# Reshaping a minibinder against a VOC domain-containing protein

The target is a VOC domain-containing protein from the Terrabacteria group, possibly a single domain of it.

Target sequence: MENKFELAHLGINTPDPESALELAKLLSLVFNLNPRHGQKSEFAGEYFECMKSPFLGENGHIAMRTPDLDAAVEELRGKGFAFKMETAAYTEDGKLKNIYLDDEFGGFAIHIMRG

Starting minibinder: SKIEIIELIIIARRLRYLIRLLRALLRSGGDREEIRDLIYEINDINEEYLFALVRFRRSDDDEGEEEAEELIREIRRLFQELAELIEEAAAAEQ

In silico complex, binder last:
Amino acid sequence: MENKFELAHLGINTPDPESALELAKLLSLVFNLNPRHGQKSEFAGEYFECMKSPFLGENGHIAMRTPDLDAAVEELRGKGFAFKMETAAYTEDGKLKNIYLDDEFGGFAIHIMRG
Amino acid sequence: SKIEIIELIIIARRLRYLIRLLRALLRSGGDREEIRDLIYEINDINEEYLFALVRFRRSDDDEGEEEAEELIREIRRLFQELAELIEEAAAAEQ
Repeated sequence: MENKFELAHLGINTPDPESALELAKLLSLVFNLNPRHGQKSEFAGEYFECMKSPFLGENGHIAMRTPDLDAAVEELRGKGFAFKMETAAYTEDGKLKNIYLDDEFGGFAIHIMRG
Repeated sequence: SKIEIIELIIIARRLRYLIRLLRALLRSGGDREEIRDLIYEINDINEEYLFALVRFRRSDDDEGEEEAEELIREIRRLFQELAELIEEAAAAEQ
């Protein structure tokens, strides 16, 4: 079975909150996106998450969404990919909501999320 | 730095405690609302833990590293165990 994945957002590491804000403002101006302040990040629309401090992934992270996250995790395990279990987040009813692959690819951490 | 190591240990110990508590509630068939509240708290504390972990991994200070590394390994093991327990609890409700 092949699960479908869609790009959700790109996380971009910046060194500090001022750098994150400047980048989010720039991307919002360039692409006509709505900036939004978050606790850990400055956002440019729904595509770009500018981290106020470095997070997972050397360069940043790629978030992919999939309708059946449990099936997708099983499929990826079958292809030989492992997961960082300590990155698992759960919905209030105990379903896996989000998890990172164990490795980095192209300098990016990859996480998959339910959706 | 030493601040980054201390910060990680403090948050990791809190996260470990919360996961152990959730494990106990799941195994004993504890109150659903209590379990729900713990999941919310664990998600929040885990996010802070992951940020602290990244800061720790990017630092080049190795004093206190043994305790930090042991906590990191234990938390990963606890999350693996938690995933199995949550799956079992969901299956039992079917």

All structures and outcomes here were computed rather than measured, so they are plausible but untested predictions.

## Binder positions 51 and 86

The first step made the replacement Phe51→Asp in the binder's second helix, and the result was a large predicted loss against the starting design. The ring had rested against the target's Lys40, Met51 and Phe55, and with aspartate the binder could not be placed reliably. A short, charged side chain probably suited this largely greasy patch poorly.

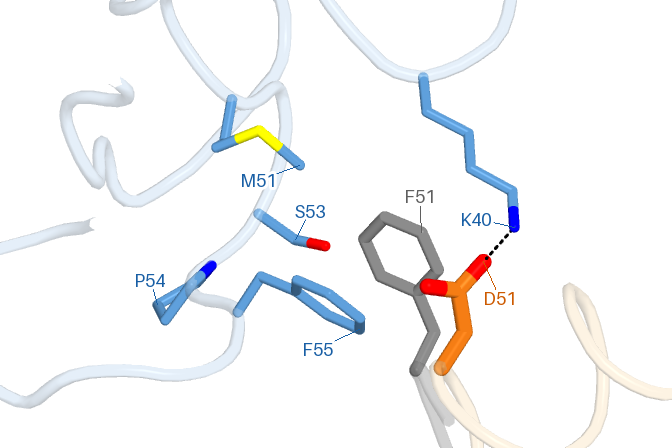
Phe51→Asp beside target Lys40, Met51 and Phe55, with the old side chain in gray, the new one in orange and target residues in blue. The close-ups each come from a single predicted structure, whose polar contacts are dashed; the discussion ignores those that don't recur across predictions.

Ile86→Val, in the third helix, left the prediction essentially unchanged and was not kept. Valine reached the target's Tyr90 and Gly94 just as isoleucine had, so the extra carbon seemed dispensable.

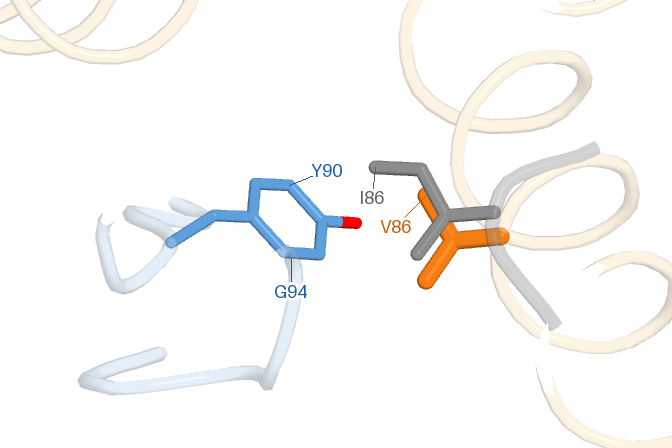
Ile86→Val with target Tyr90 and Gly94.

With Phe51→His came a predicted loss. Histidine still met the target's Lys40 and Phe55 but no longer touched its Met51, and a new hydrogen bond from binder Arg58 to the target backbone did not compensate. A flat ring evidently preserved part of the fit, though this smaller, more polar one seemed a weaker match for the patch.

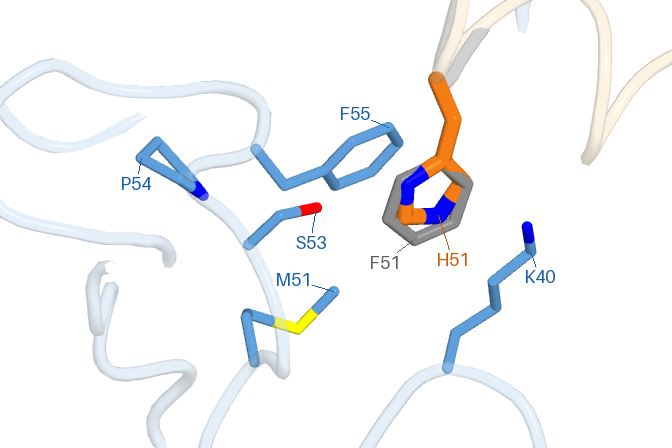
Phe51→His near target Lys40, Met51 and Phe55.

## Position 76 and the target's acidic side chains

Arg76→Lys, in the third helix, made little predicted difference, and arginine stayed. It had formed salt bridges with the target's Glu86 and Asp102, whereas lysine simply lay against Glu86. Several contacts elsewhere came and went, and those particular salt bridges did not appear essential.

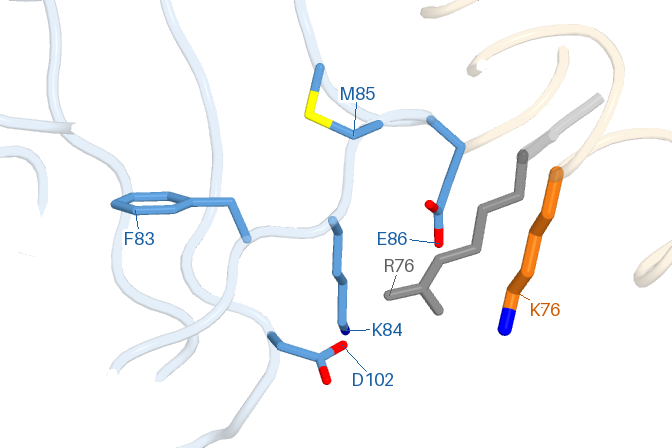
Arg76→Lys with target Glu86 and Asp102.

The next step, Arg76→His, produced a large predicted loss. Histidine touched the target's Met85 and hydrogen-bonded to its Glu86 in place of the salt bridges. Since lysine had been tolerated, the likely requirement near these acidic residues was a long, flexible, positive side chain, which the short and mostly neutral histidine could not supply.

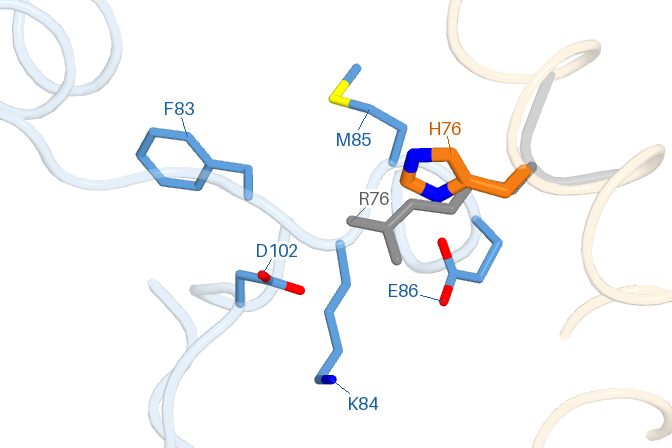
Arg76→His beside target Met85, Glu86 and Asp102.

## The middle of the second helix and its neighbors

Combining Asn46→Ala, Phe51→Asp and Ile86→Val led to a large predicted loss. No dependable binding arrangement emerged. Binder Asn46 had hydrogen-bonded to the backbone of target Glu86, but its removal could not be judged here, because Asp51 alone had already had the same effect.

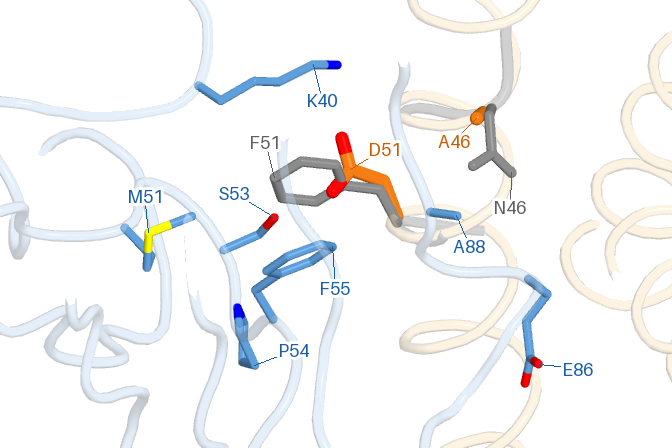
Phe51→Asp and Asn46→Ala laid onto the earlier design's pose, near target Lys40, Phe55, Glu86 and Ala88.

Asn46→Ala and Phe51→Asp were then joined by Gln80→Glu, for another large predicted loss. Gln80, in the third helix, had leaned on the target's Met85. The binder's position was again uncertain, and Asp51 was enough to account for that. The starting design remained the running best.

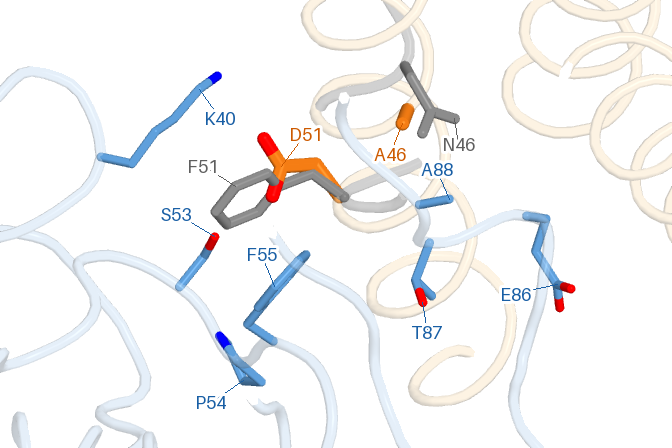
Phe51→Asp and Asn46→Ala overlaid on the earlier pose, with target Lys40, Phe55, Glu86 and Thr87.

Ile35→Leu, Leu50→Met and Leu53→Tyr, all in the second helix, together brought a predicted gain and became the running best. Leu50 had touched the target's Phe55 and Thr87, and the longer, more pliable methionine also reached its Leu56 and Tyr100. Binder Tyr53 made a new contact with target Leu56, while position 35 had no lasting contact in either form.

Binder Asn46 also added backbone hydrogen bonds to target Thr87 and Ala88, although the salt bridge between binder Glu48 and target Lys40 disappeared. Fuller coverage of the hydrophobic surface was a plausible reason for the gain, but no replacement could be credited individually.

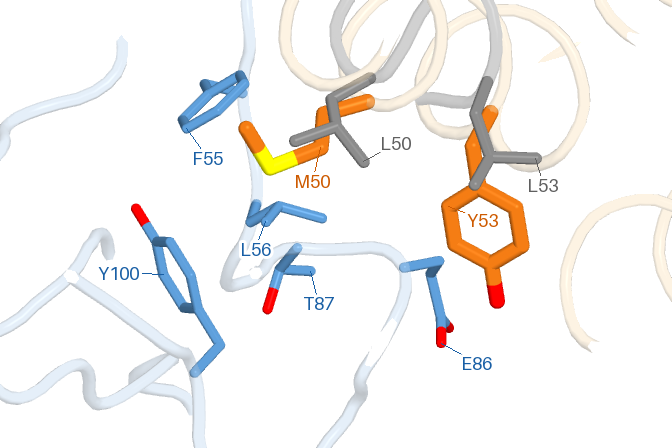
Leu50→Met and Leu53→Tyr with target Phe55, Leu56, Thr87 and Tyr100.

On that background, Asn46→Ala alone gave a predicted gain and was carried forward. Asparagine had hydrogen-bonded to the backbone of target Glu86, Thr87 and Ala88, whereas alanine only grazed Glu86 and Ala88. The contacts alone did not explain the improvement. Alanine favors a helix more than asparagine does, and a small side chain may have let the surfaces settle together more easily.

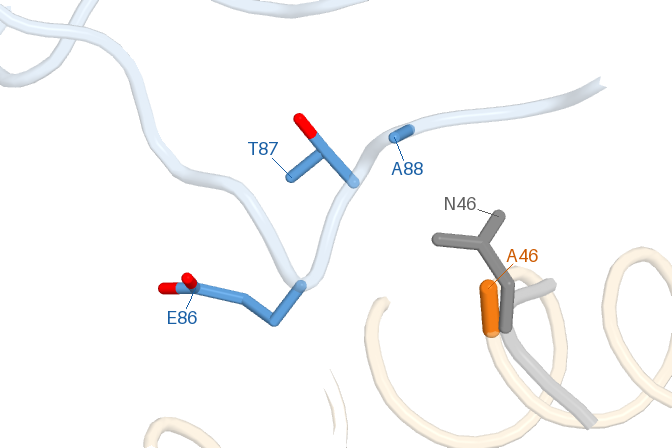
Asn46→Ala opposite target Glu86, Thr87 and Ala88.

Gln80→Glu was about neutral in the prediction and was left behind. Glutamine now only brushed the target's Met85, and glutamate sat more firmly against it. The two are similar in size, and this spot seemed indifferent to the added charge.

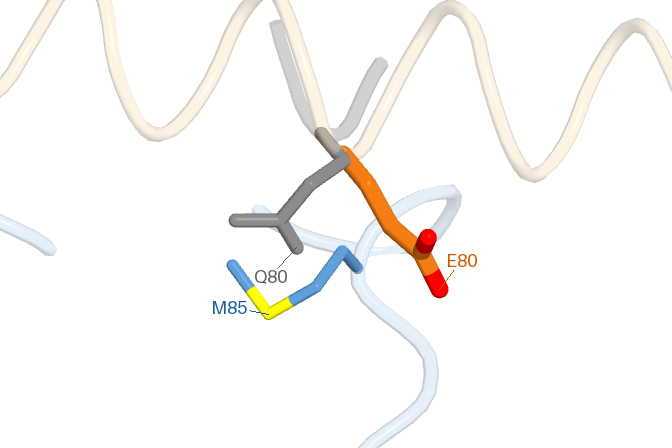
Gln80→Glu next to target Met85.

## The patch around target Met51 and Phe55

Applied to the new running best, Phe51→Asp caused a large predicted loss. This time the binder could be placed, and aspartate formed a salt bridge with target Lys40. However, the ring's contacts with target Met51 and Phe55 were gone, and binder Asn43 and Val54 slipped away from target Ala89 and Pro54, respectively. A charge pair apparently could not substitute for a well-seated hydrophobic ring.

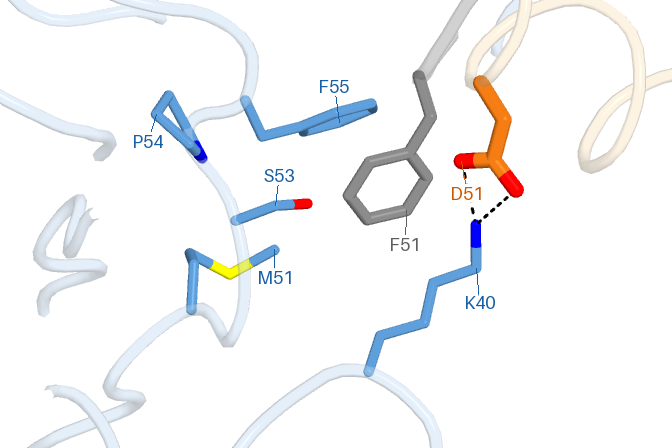
Phe51→Asp among target Lys40, Met51 and Phe55.

A large predicted loss also followed Glu33→Gln, Phe51→Asp and Ile86→Val. Position 33, in the second helix, did not engage the target consistently, and Val86 kept its contacts with target Tyr90 and Gly94. Asp51 again held only the salt bridge to target Lys40 and was the probable cause. Binder Tyr40 also lost its hydrogen bond to target Glu92.

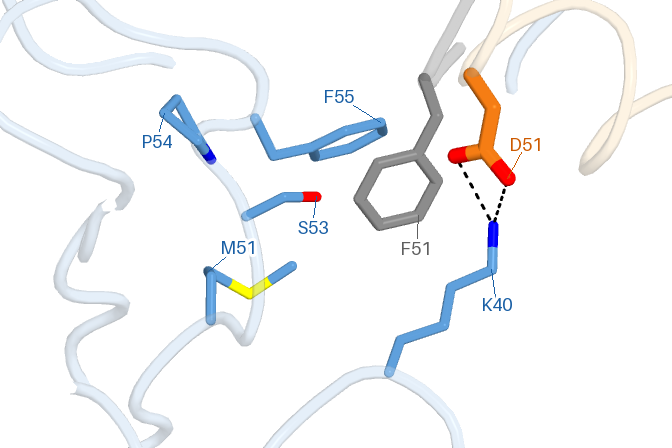
Phe51→Asp with target Lys40, Met51, Pro54 and Phe55.

## Along the target from Met85 to Gly94

Arg36→His, Tyr49→Phe and Phe79→Arg added up to a large predicted loss. In the second helix, His36 stayed against target Glu92 and hydrogen-bonded to its backbone, while Phe49 gave up tyrosine's contact with target Glu86. In the third, Arg79 kept phenylalanine's contact with Glu86 and added backbone hydrogen bonds to that residue and target Ala88.

Binder Met50 meanwhile lost touch with target Leu56. The new polar contacts may have come at the expense of hydrophobic fit, though the replacements could not be separated.

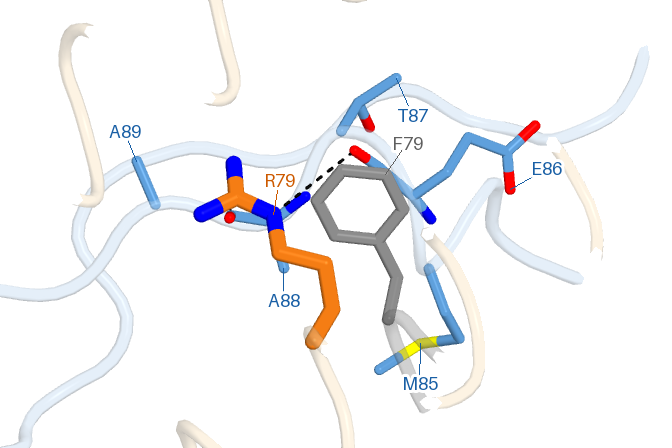
Phe79→Arg near target Glu86 and Ala88.

The second-helix trio Ile39→Val, Asn43→Ser and Glu47→Leu registered a large predicted loss, and the complex could not be modelled with confidence. Ile39 had rested on target Tyr90, Asn43 had touched Ala89 and hydrogen-bonded to the Tyr90 backbone, and Glu47 had lain against target Lys40. Shortening the first two may have put their partners out of reach, and leucine removed a negative charge beside the lysine. Any of these could have contributed.

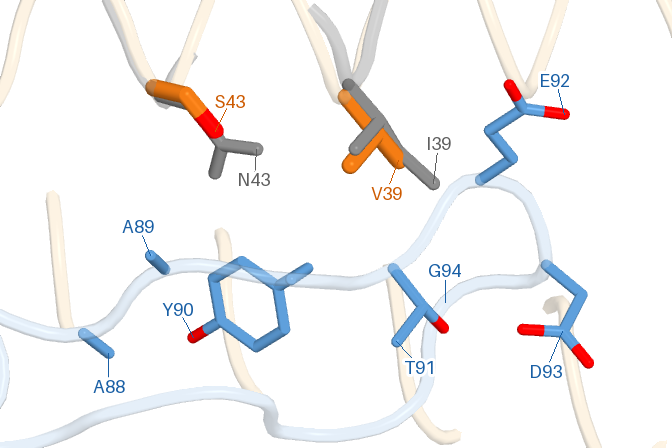
Ile39→Val and Asn43→Ser laid onto the earlier design's pose, beside target Ala89, Tyr90 and Glu92.

For Tyr49→Phe, Phe79→Tyr and Ala90→Val, the outcome was a large predicted loss. Tyr79 spread from target Glu86 onto Met85 and Ala88, and Val90, in the third helix, touched target Gly94 as alanine had. Phe49 again failed to hold Glu86. Both variants lacking the Tyr49 hydroxyl had fared badly, which suggested that it mattered, but both had also altered position 79.

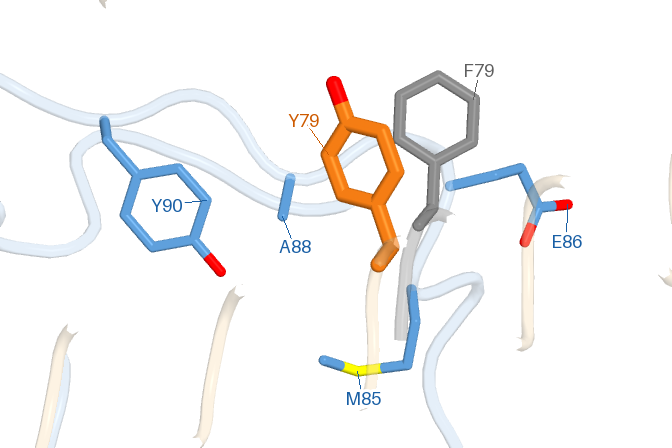
Phe79→Tyr with target Met85, Glu86 and Ala88.

## Positions across the second helix

Val54→Ala brought no appreciable predicted gain or loss, so valine was retained. It had touched the target's Pro54, Phe55 and Leu56, while alanine reached only Phe55. Binder Arg58 formed new hydrogen bonds to the backbone of that loop, perhaps offsetting the reduced contact.

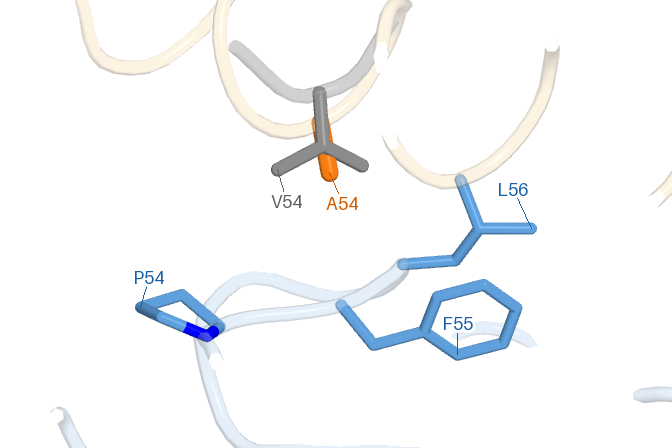
Val54→Ala against target Pro54, Phe55 and Leu56.

Tyr17→Ser, Arg36→Lys and Ile42→Asn yielded a predicted gain, and all three entered the running best. Position 17, in the first helix, made no persistent contact before or after. Lys36 lay against target Glu92 as arginine had, and Asn42 skimmed target Ala88 and Tyr90, where isoleucine had made no regular contact. Binder Gln80 also settled onto target Met85. These modest shifts offered no clear explanation.

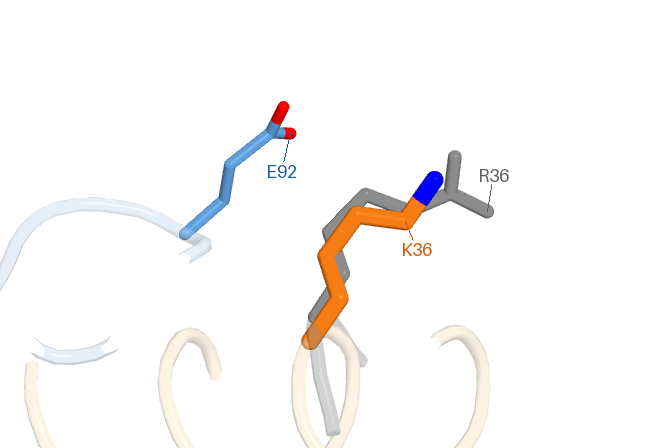
Arg36→Lys beside target Glu92.

Next came Ala46→Tyr, Arg58→Gln and Ile86→Leu, with a large predicted loss. Tyr46 pressed against target Thr87 and Ala89, and binder Met50 lost its contact with target Tyr100. Gln58 made only a glancing contact with target Pro54, which arginine had rested on, while Leu86 still met target Tyr90. Crowding at position 46 would fit alanine's earlier advantage over asparagine, although tyrosine was never tried alone.

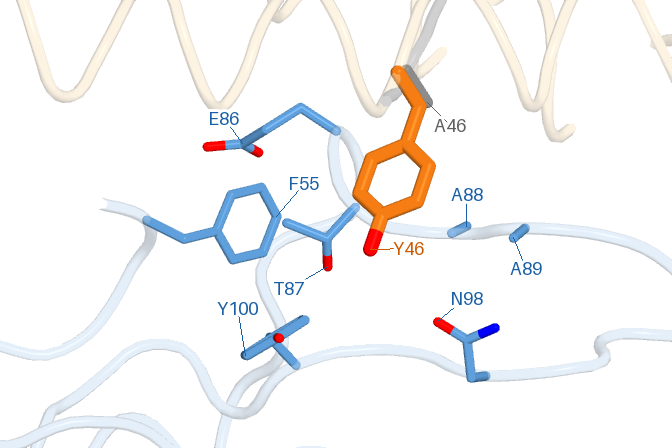
Ala46→Tyr among target Thr87, Ala89 and Tyr100.

Lys36→Arg, Asn43→Asp and Arg58→Lys resulted in a predicted loss. Each kept its predecessor's contacts: position 36 with target Glu92, position 43 with target Ala89 and the Tyr90 backbone, and position 58 with target Pro54. The contacts therefore left the loss unexplained. One possibility was that aspartate's charge was costly so close to the target backbone.

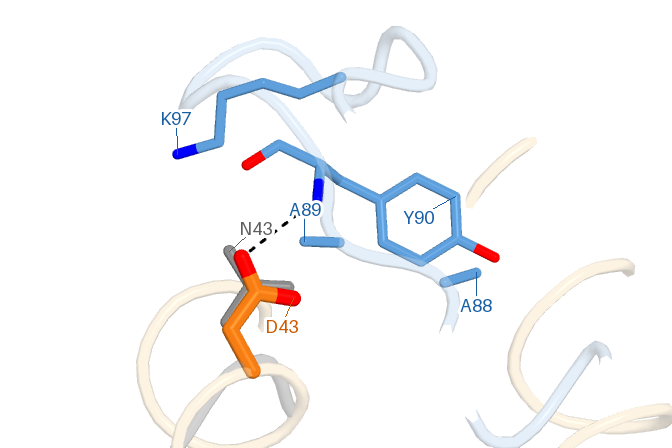
Asn43→Asp near target Ala89, Tyr90 and Lys97.

## The complete interface

The best design overall carried Tyr17→Ser, Ile35→Leu, Arg36→Lys, Ile42→Asn, Asn46→Ala, Leu50→Met and Leu53→Tyr. It showed a large predicted gain over the start, with a confidently modelled interface.

Final sequence: SKIEIIELIIIARRLRSLIRLLRALLRSGGDREELKDLIYENNDIAEEYMFAYVRFRRSDDDEGEEEAEELIREIRRLFQELAELIEEAAAAEQ

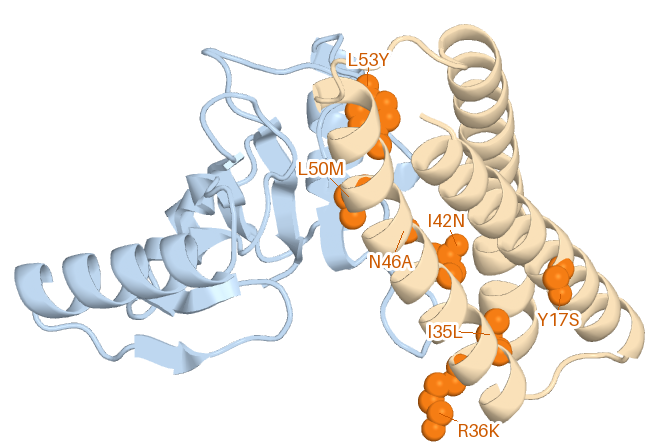
The whole final complex, with the target in pale blue, the binder in pale orange and side chains that differ from the start as orange spheres.

## What this target wants from a binder

The predictions favored a hydrophobic center on the binder's second helix. The strongest evidence was for Phe51, against target Lys40, Met51 and Phe55. Beside it, Met50 reached target Phe55, Leu56, Thr87 and Tyr100, though its benefit was seen only in combination. Position 46 did best with a small alanine, and position 76 favored a long, positive side chain, arginine or lysine, near target Glu86.

Around that center, the best design placed Ile39 and Asn43 against target Tyr90, Lys36 and Tyr40 against Glu92, Glu47 against Lys40, Tyr49 and Phe79 against Glu86, and Arg58 against Pro54. These seemed worth preserving, although none was tested individually. Binder positions 54, 80 and 86 tolerated conservative replacements.

The predictions argued against aspartate or histidine at 51, histidine at 76 and, less certainly, bulk at 46 or removing the Tyr49 hydroxyl. Extra hydrogen bonds and salt bridges were no guarantee of a predicted gain, especially when hydrophobic contacts were lost along the way.